Mutations in a minibinder against an HPt domain-containing protein

The target is an HPt domain-containing protein from Gammaproteobacteria, represented by this sequence: MTENNAAAFDKNAFNTLLGSDDASSLSPLFDRALESLTQFVNADNFDYSQLEFDAHKLKTTCTQLGVKRLANVFLSLEHAAAQGDAARCDALIRMLKSEFAQIQDSLRRHSELLMREAKPSS

The starting design is a minibinder of 71 residues: SDAGAESDAQVEELVESLEVLLLHAAEAGSEELFKATENFMKAFVKRFSPKQQKSIIKRYKKALKKFRAMQ

Here is the predicted structure of the unmutated complex.
Amino acid sequence: MTENNAAAFDKNAFNTLLGSDDASSLSPLFDRALESLTQFVNADNFDYSQLEFDAHKLKTTCTQLGVKRLANVFLSLEHAAAQGDAARCDALIRMLKSEFAQIQDSLRRHSELLMREAKPSS
Amino acid sequence: SDAGAESDAQVEELVESLEVLLLHAAEAGSEELFKATENFMKAFVKRFSPKQQKSIIKRYKKALKKFRAMQ
């Protein structure tokens, strides 16, 4: 129907938070944050003792990247992991994979745009 | 809406964000990422009052020492 709903990605969140719109400065930080999120979501298995910590970190990472819907799901995952609720953790991880798949291309395209707009450091 | 809102909540959000960026840099073992994070801290902190700047910088330095020790 509308790609705008799947693109609940605020591309200005990162530069607003960090007080900079210099693409060469933003690009490595954005790319690293996106890589961290991607690696988590694509993982084959999860250690529940690390899951609460990882969900907390990635909640903040998603807020930085401008993907607030994912941040809210990571908050729920953090809580479910703290309770040892494996079934709920599994359901939330499936939701994270589905939600991420809908926005992954938008995030990757933005990272590539920052890289292309990046100028050599003086 | 929150025009005077270099509030305590905004201070907390910035500090947590900087801490996560430092954690990313430490996990990657990347001096480039440490330097990029410091540059953003120095630029962004200037939007806060002098009292808030002092608090943010203190907490940032403590976190930086902690995460560098993890290397």

All structures and outcomes are computed, so every change in binding is a prediction rather than a measurement.

The first variant, H24W in the binder's first helix, ranks lower than the starting design. The histidine lies against target R32 and K57 and forms a hydrogen bond with target T61. With tryptophan, the binder cannot be placed reliably, so there are no new contacts to interpret. The larger double ring may fit poorly here, and histidine is retained.

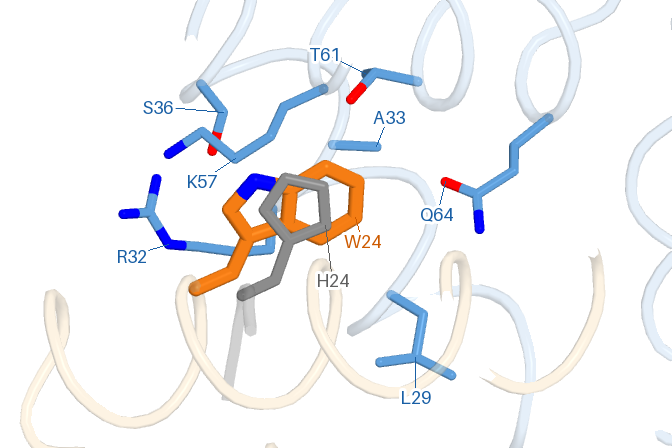
The H24W site, with the old side chain in gray, the new one in orange and target residues, including R32, K57 and T61, in blue. Throughout, dashed lines are the polar contacts of just the one model drawn; the description keeps to bonds found in a majority of the models.

With H24D at the same position, the modelled interaction gets stronger. Aspartate stays against target R32 and, while giving up the hydrogen bond to T61, forms a salt bridge with K57. A negative charge beside two basic side chains plausibly outweighs both that loss and the loss of a hydrogen bond from binder E16 to target H56. This variant becomes the working design.

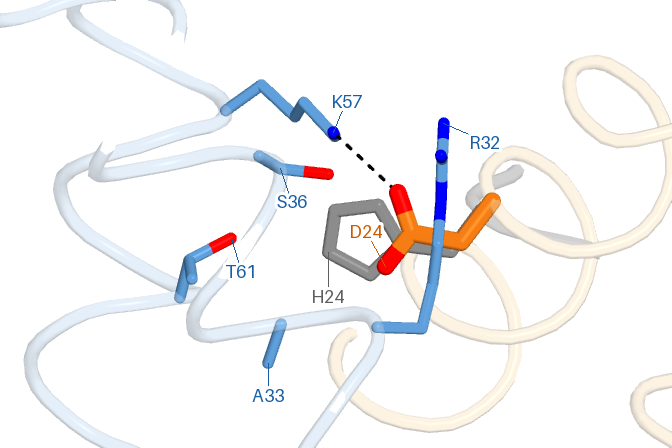
H24D, shown with target R32, K57 and T61.

S17Y, also in the first helix, scores far below the working design. The serine makes a backbone hydrogen bond with target Q64, whereas the tyrosine variant gives no dependable model of the complex. A contact involving the backbone suggests that the chains approach closely here, perhaps too closely for an aromatic ring. Serine stays.

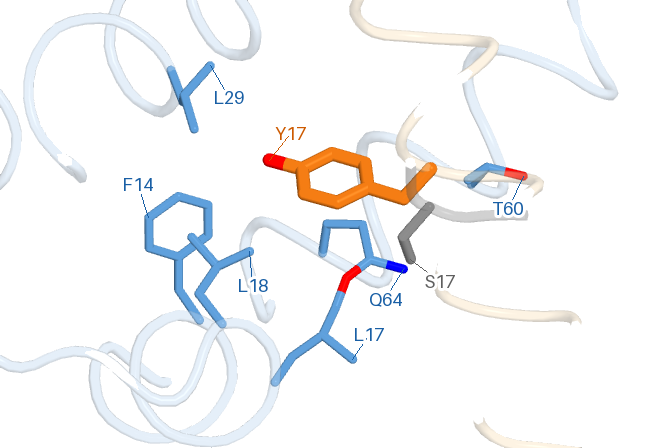
S17Y among target L17, L18, T60 and Q64.

The charge reversal E16K leaves the ranking about the same. Glutamate at this first-helix position hydrogen-bonds to target T60, which lysine only grazes. Neither the bond nor the negative charge appears to contribute much, and the mutation is not carried forward.

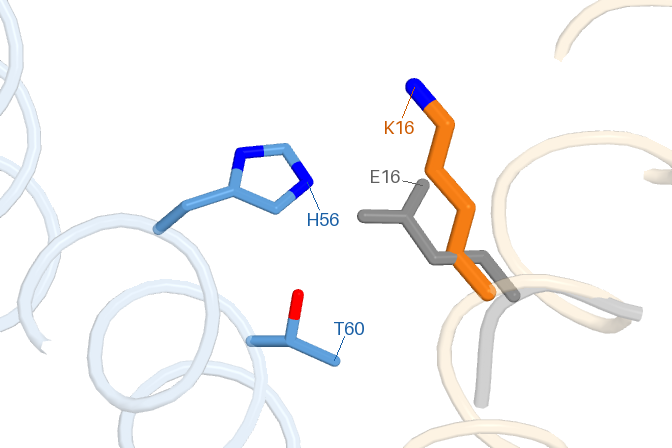
E16K beside target H56 and T60.

In the second helix, the predicted effect of L33Y is negative. Leucine rests on target P28 and R32, where it can meet the proline ring and the hydrocarbon stem of arginine. The variant's placement is uncertain, so a mismatch with the larger, more polar tyrosine is only a possible explanation. Leucine is kept.

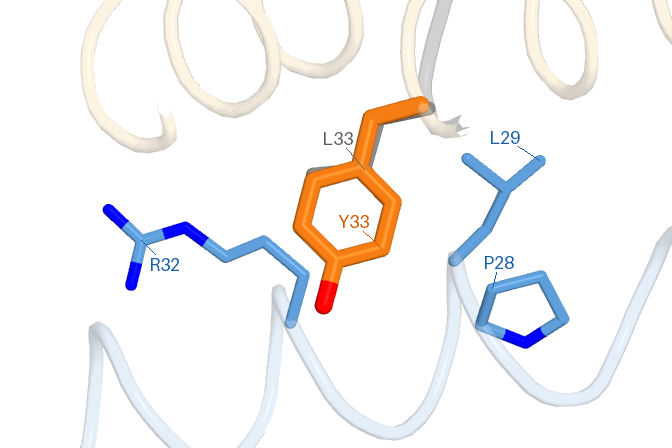
L33Y with target P28, L29 and R32.

One helical turn further on, A36F makes the modelled interaction much weaker and is set aside. Alanine sits directly against target L29, and no trustworthy arrangement emerges with phenylalanine. Where a methyl group already reaches the target, there is probably little room for an added ring.

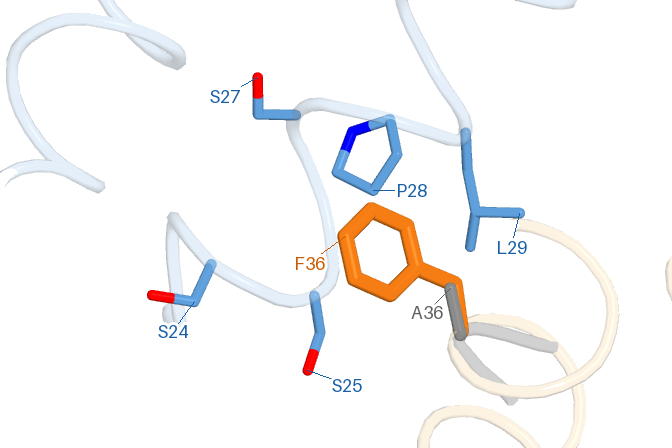
A36F laid onto the earlier design's pose, near target S25, P28 and L29.

With F40V, another turn along the second helix, the modelled interface improves greatly. Phenylalanine in the working design contacts target L18, and valine does so too. The gains lie elsewhere, as binder L21 reaches target L18 and binder A36 reaches target S25. The smaller side chain may let both helices settle closer while preserving a nonpolar contact. The working design is now H24D/F40V.

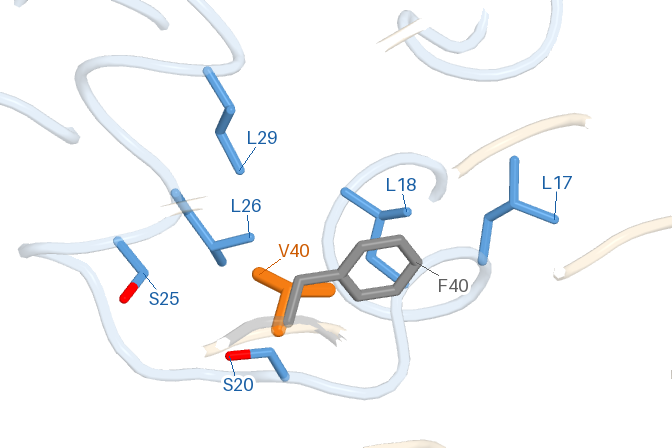
F40V surrounded by target L18, S20, S25 and L29.

E32K, in the second helix, has an essentially neutral predicted effect and is not adopted. Glutamate and lysine both lean on target P28. Each has a hydrocarbon stretch that can meet a proline ring, which may be why the sign of the terminal charge matters little.

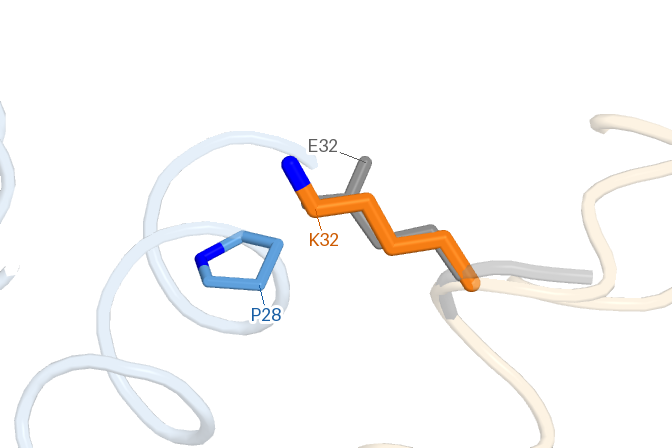
E32K next to target P28.

The N39K variant scores about level with the working design. Asparagine on the second helix forms a hydrogen bond with target S25, while lysine makes only marginal contact there. The bond seems dispensable, as surface hydrogen bonds often are when water can take their place. The working design is unchanged.

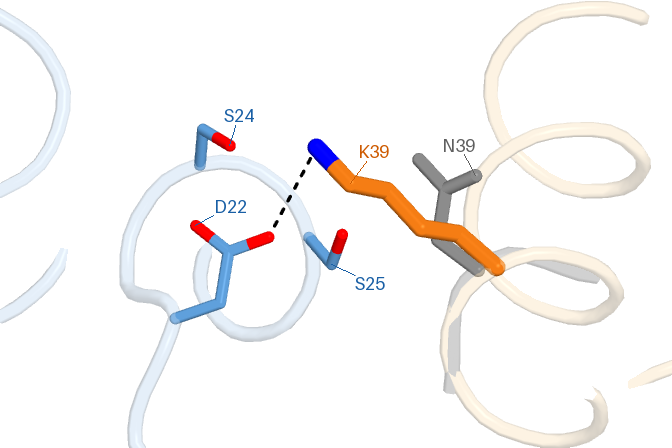
N39K with target D22, S24 and S25.

Back in the first helix, D24Y ranks lower. Tyrosine covers more of the target than aspartate does, touching R32, A33, S36, K57 and T61 and hydrogen-bonding to T61. However, the salt bridge to K57 disappears, and binder R47 loses its packing and backbone hydrogen bond with target G19. In this background the broader contact apparently fails to repay those losses, so aspartate remains.

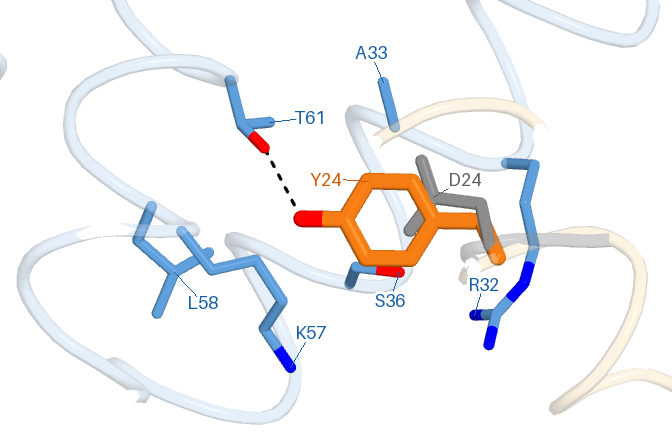
D24Y among target R32, A33, S36, K57 and T61.

The modelled interface deteriorates with L33E. Leucine at this point spans target P28, L29 and R32, whereas glutamate contacts only R32, with which it forms a salt bridge. Binder E27 meanwhile loses its own bridge to that arginine. The variant thus seems to trade one ion pair for another at the cost of nonpolar packing. Together with L33Y, this suggests a preference for an aliphatic side chain, and leucine stays.

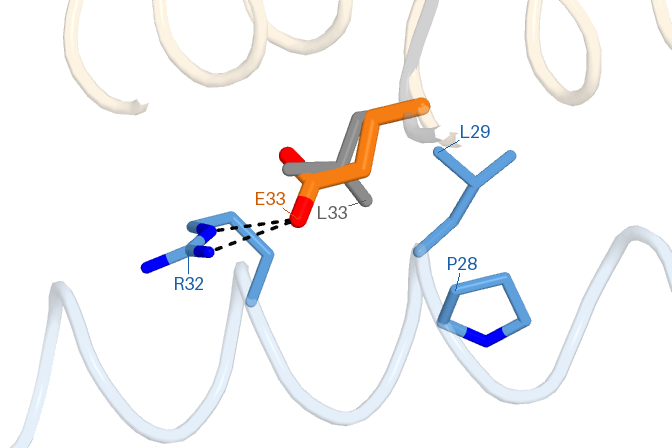
L33E facing target P28, L29 and R32.

For L21T, in the first helix, the predicted effect is strongly negative. Leucine touches both L18 and L29 of the target. Threonine keeps L29 and adds a hydrogen bond to target Q64, but no longer reaches L18. Elsewhere, binder S17 gains contact with Q64, and binder R47 loses its hydrogen bond to the backbone of target G19. A polar contact is probably a poor substitute for completing this cluster of leucines, and the mutation is dropped.

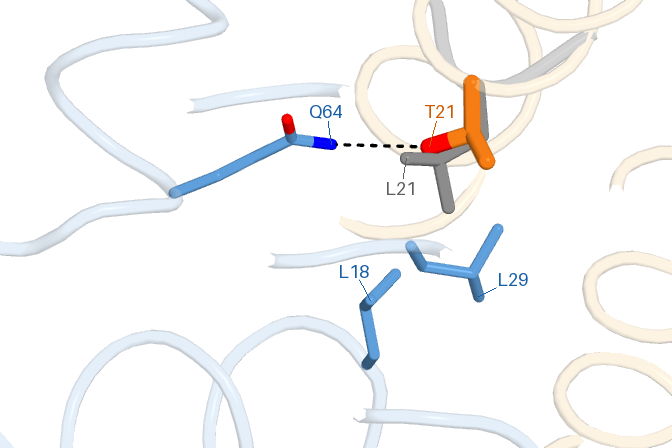
L21T with target L18, L29 and Q64.

L21E at the same site ranks far lower than the working design. Leucine's contacts with target L18 and L29 have no clear counterpart, because the variant cannot be positioned with confidence. Burying a carboxylate between leucines would be costly, and both substitutions point to a need for a sizeable hydrophobic residue. Binder L21 is retained.

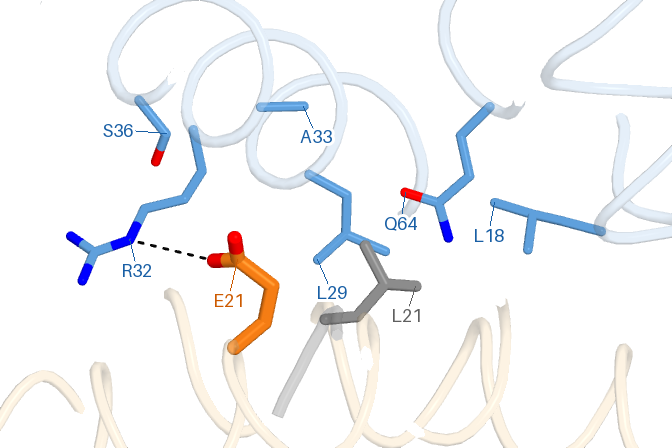
L21E near target L18, L29, R32 and Q64.

With F44Q, in the second helix, the modelled interaction is about as strong as before. Phenylalanine lies on target L18 and the loop residue G19, while glutamine hydrogen-bonds to the G19 backbone. Binder R47 loses its hold on G19, but binder N39 gains a hydrogen bond to target D22, binder A43 meets target S20, and binder K46 forms a salt bridge with target D21. These changes appear to cancel, and the variant is not taken up.

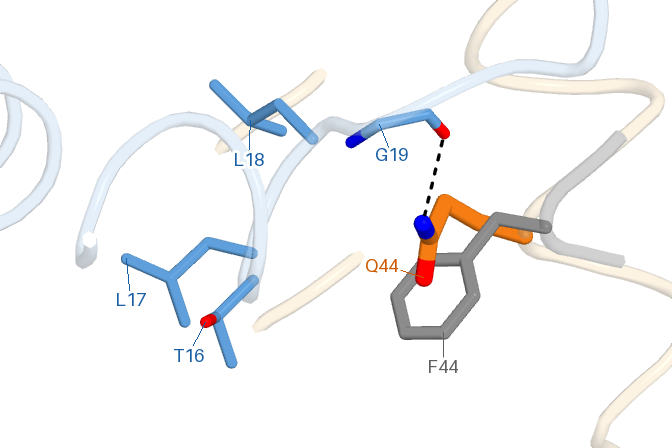
F44Q alongside target T16, L17, L18 and G19.

T37V makes no appreciable difference to the ranking. Threonine at this second-helix position scarcely reaches target L29. Valine, with a methyl in place of the hydroxyl, packs against it, and binder L21 gains contact with target Q64. The added contacts do not explain the flat result, and threonine is kept.

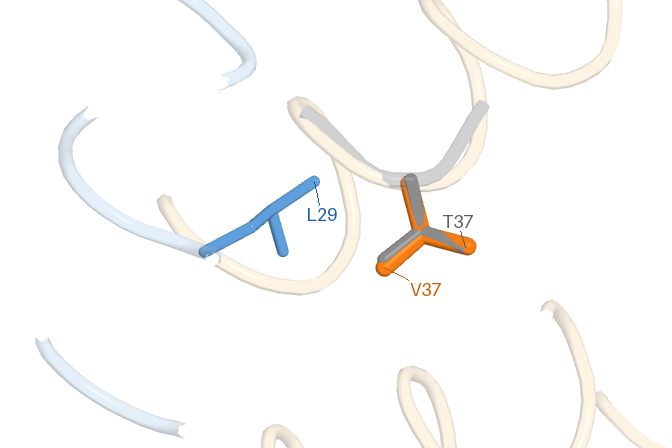
T37V beside target L29.

In the first helix, E13M scores about the same as the working design and is not kept. Glutamate rests against target L17, while methionine finds no consistent partner despite being more hydrophobic. The contact at this position therefore seems to carry little weight.

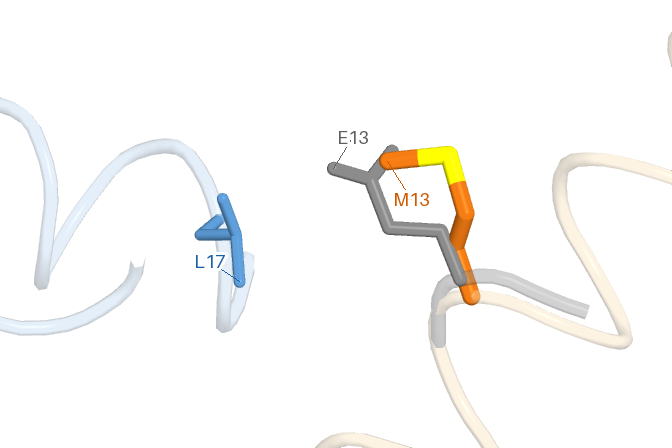
E13M near target L17.

The predicted effect of F44G is positive. Removing the side chain leaves only faint contact with target L18 and G19, and binder R47 loses its packing and hydrogen bond at G19. In exchange, binder L14 meets target L18, binder L21 meets target Q64, and binder V40 meets target S20. Since glutamine here is neutral, the benefit may come from clearing enough bulk for other residues to sit closer. The working design becomes H24D/F40V/F44G.

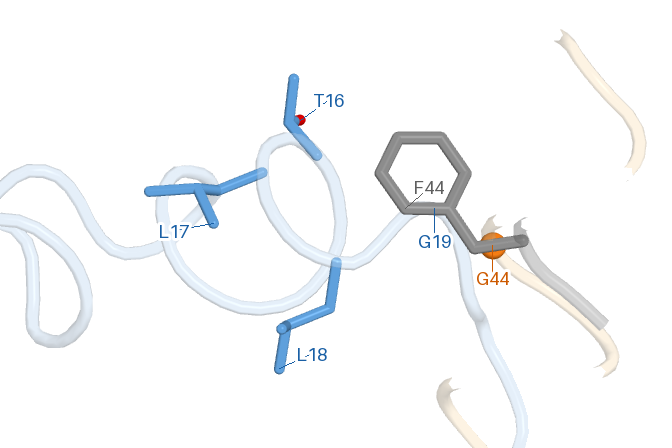
F44G with target T16, L17, L18 and G19.

Made in this new background, D24Y ranks about level with the working design. Tyrosine again exchanges the salt bridge to target K57 for broad contact with R32, A33, S36, K57 and T61, including a hydrogen bond to T61. This time binder E27 gains a bridge to K57 and binder S17 a hydrogen bond to target Q64, while binder V20 and A28 lose contact with target K57 and R32, respectively. The replacement ion pair may explain why tyrosine is now tolerated, but aspartate is kept.

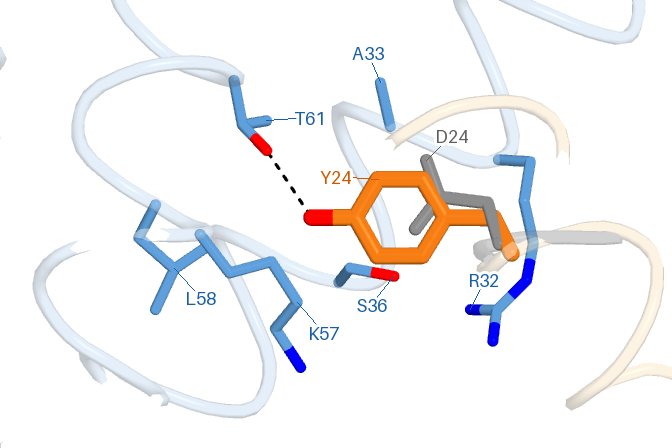
D24Y shown with target R32, A33, S36, K57, L58 and T61.

With E13Q, the modelled interface neither improves nor deteriorates noticeably. Glutamine lies against target L17 just as glutamate does, suggesting that the charge is unimportant, in keeping with the tolerance of methionine here. The mutation is not carried forward.

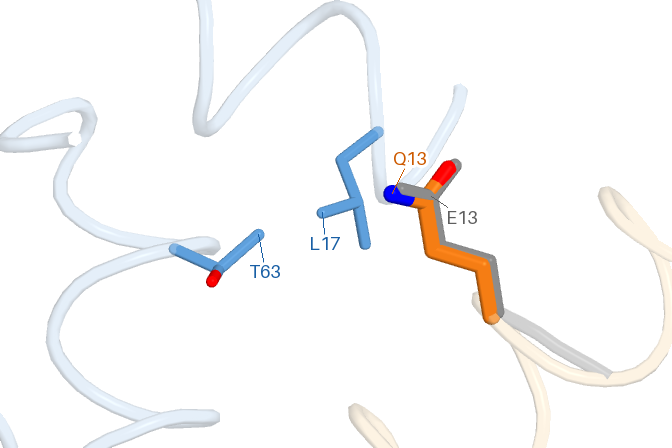
E13Q with target L17 and T63.

The best design overall is H24D/F40V/F44G, which ranks far higher than the starting design and has a confidently predicted interface.

Its sequence is: SDAGAESDAQVEELVESLEVLLLDAAEAGSEELFKATENVMKAGVKRFSPKQQKSIIKRYKKALKKFRAMQ

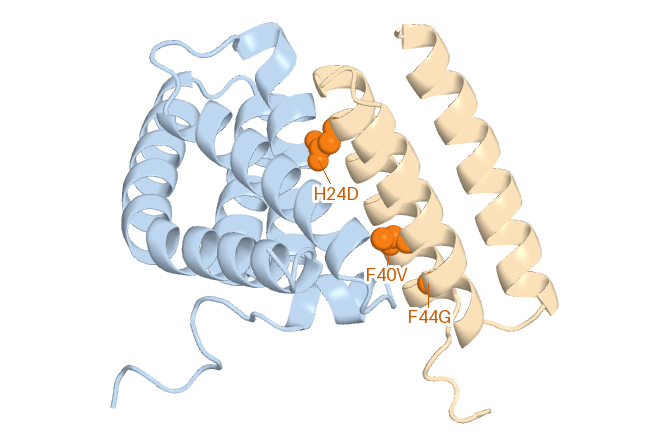
The whole final complex, with the target in pale blue, the binder in pale orange and the side chains that differ from the start as orange spheres.

Against this target, the predictions favor a closely fitted aliphatic surface over target L18 and L29. Binder L21 spans both and tolerates neither threonine nor glutamate. It is supported by binder L14, by L33 across target P28, L29 and R32, and by a small alanine at position 36. Near target residues L18 to S20, less bulk is preferred, with valine at binder position 40 and glycine at 44 each ranking above phenylalanine.

Beside this surface, the predictions favor acidic partners for the target's basic residues, with binder D24 paired to K57 and binder E27 to R32. Tyrosine at 24 matches aspartate only in a background where E27 takes up K57. Binder V20 and L23 add nonpolar contact around target F53, K57 and T60, although neither is varied, and binder positions 13, 16, 32, 37 and 39 are indifferent to the substitutions tried. The changes to avoid are large aromatic residues at binder positions 17, 33 and 36, tryptophan at 24, and polar or charged replacements for the leucines at 21 and 33, even when they bring a new hydrogen bond or salt bridge.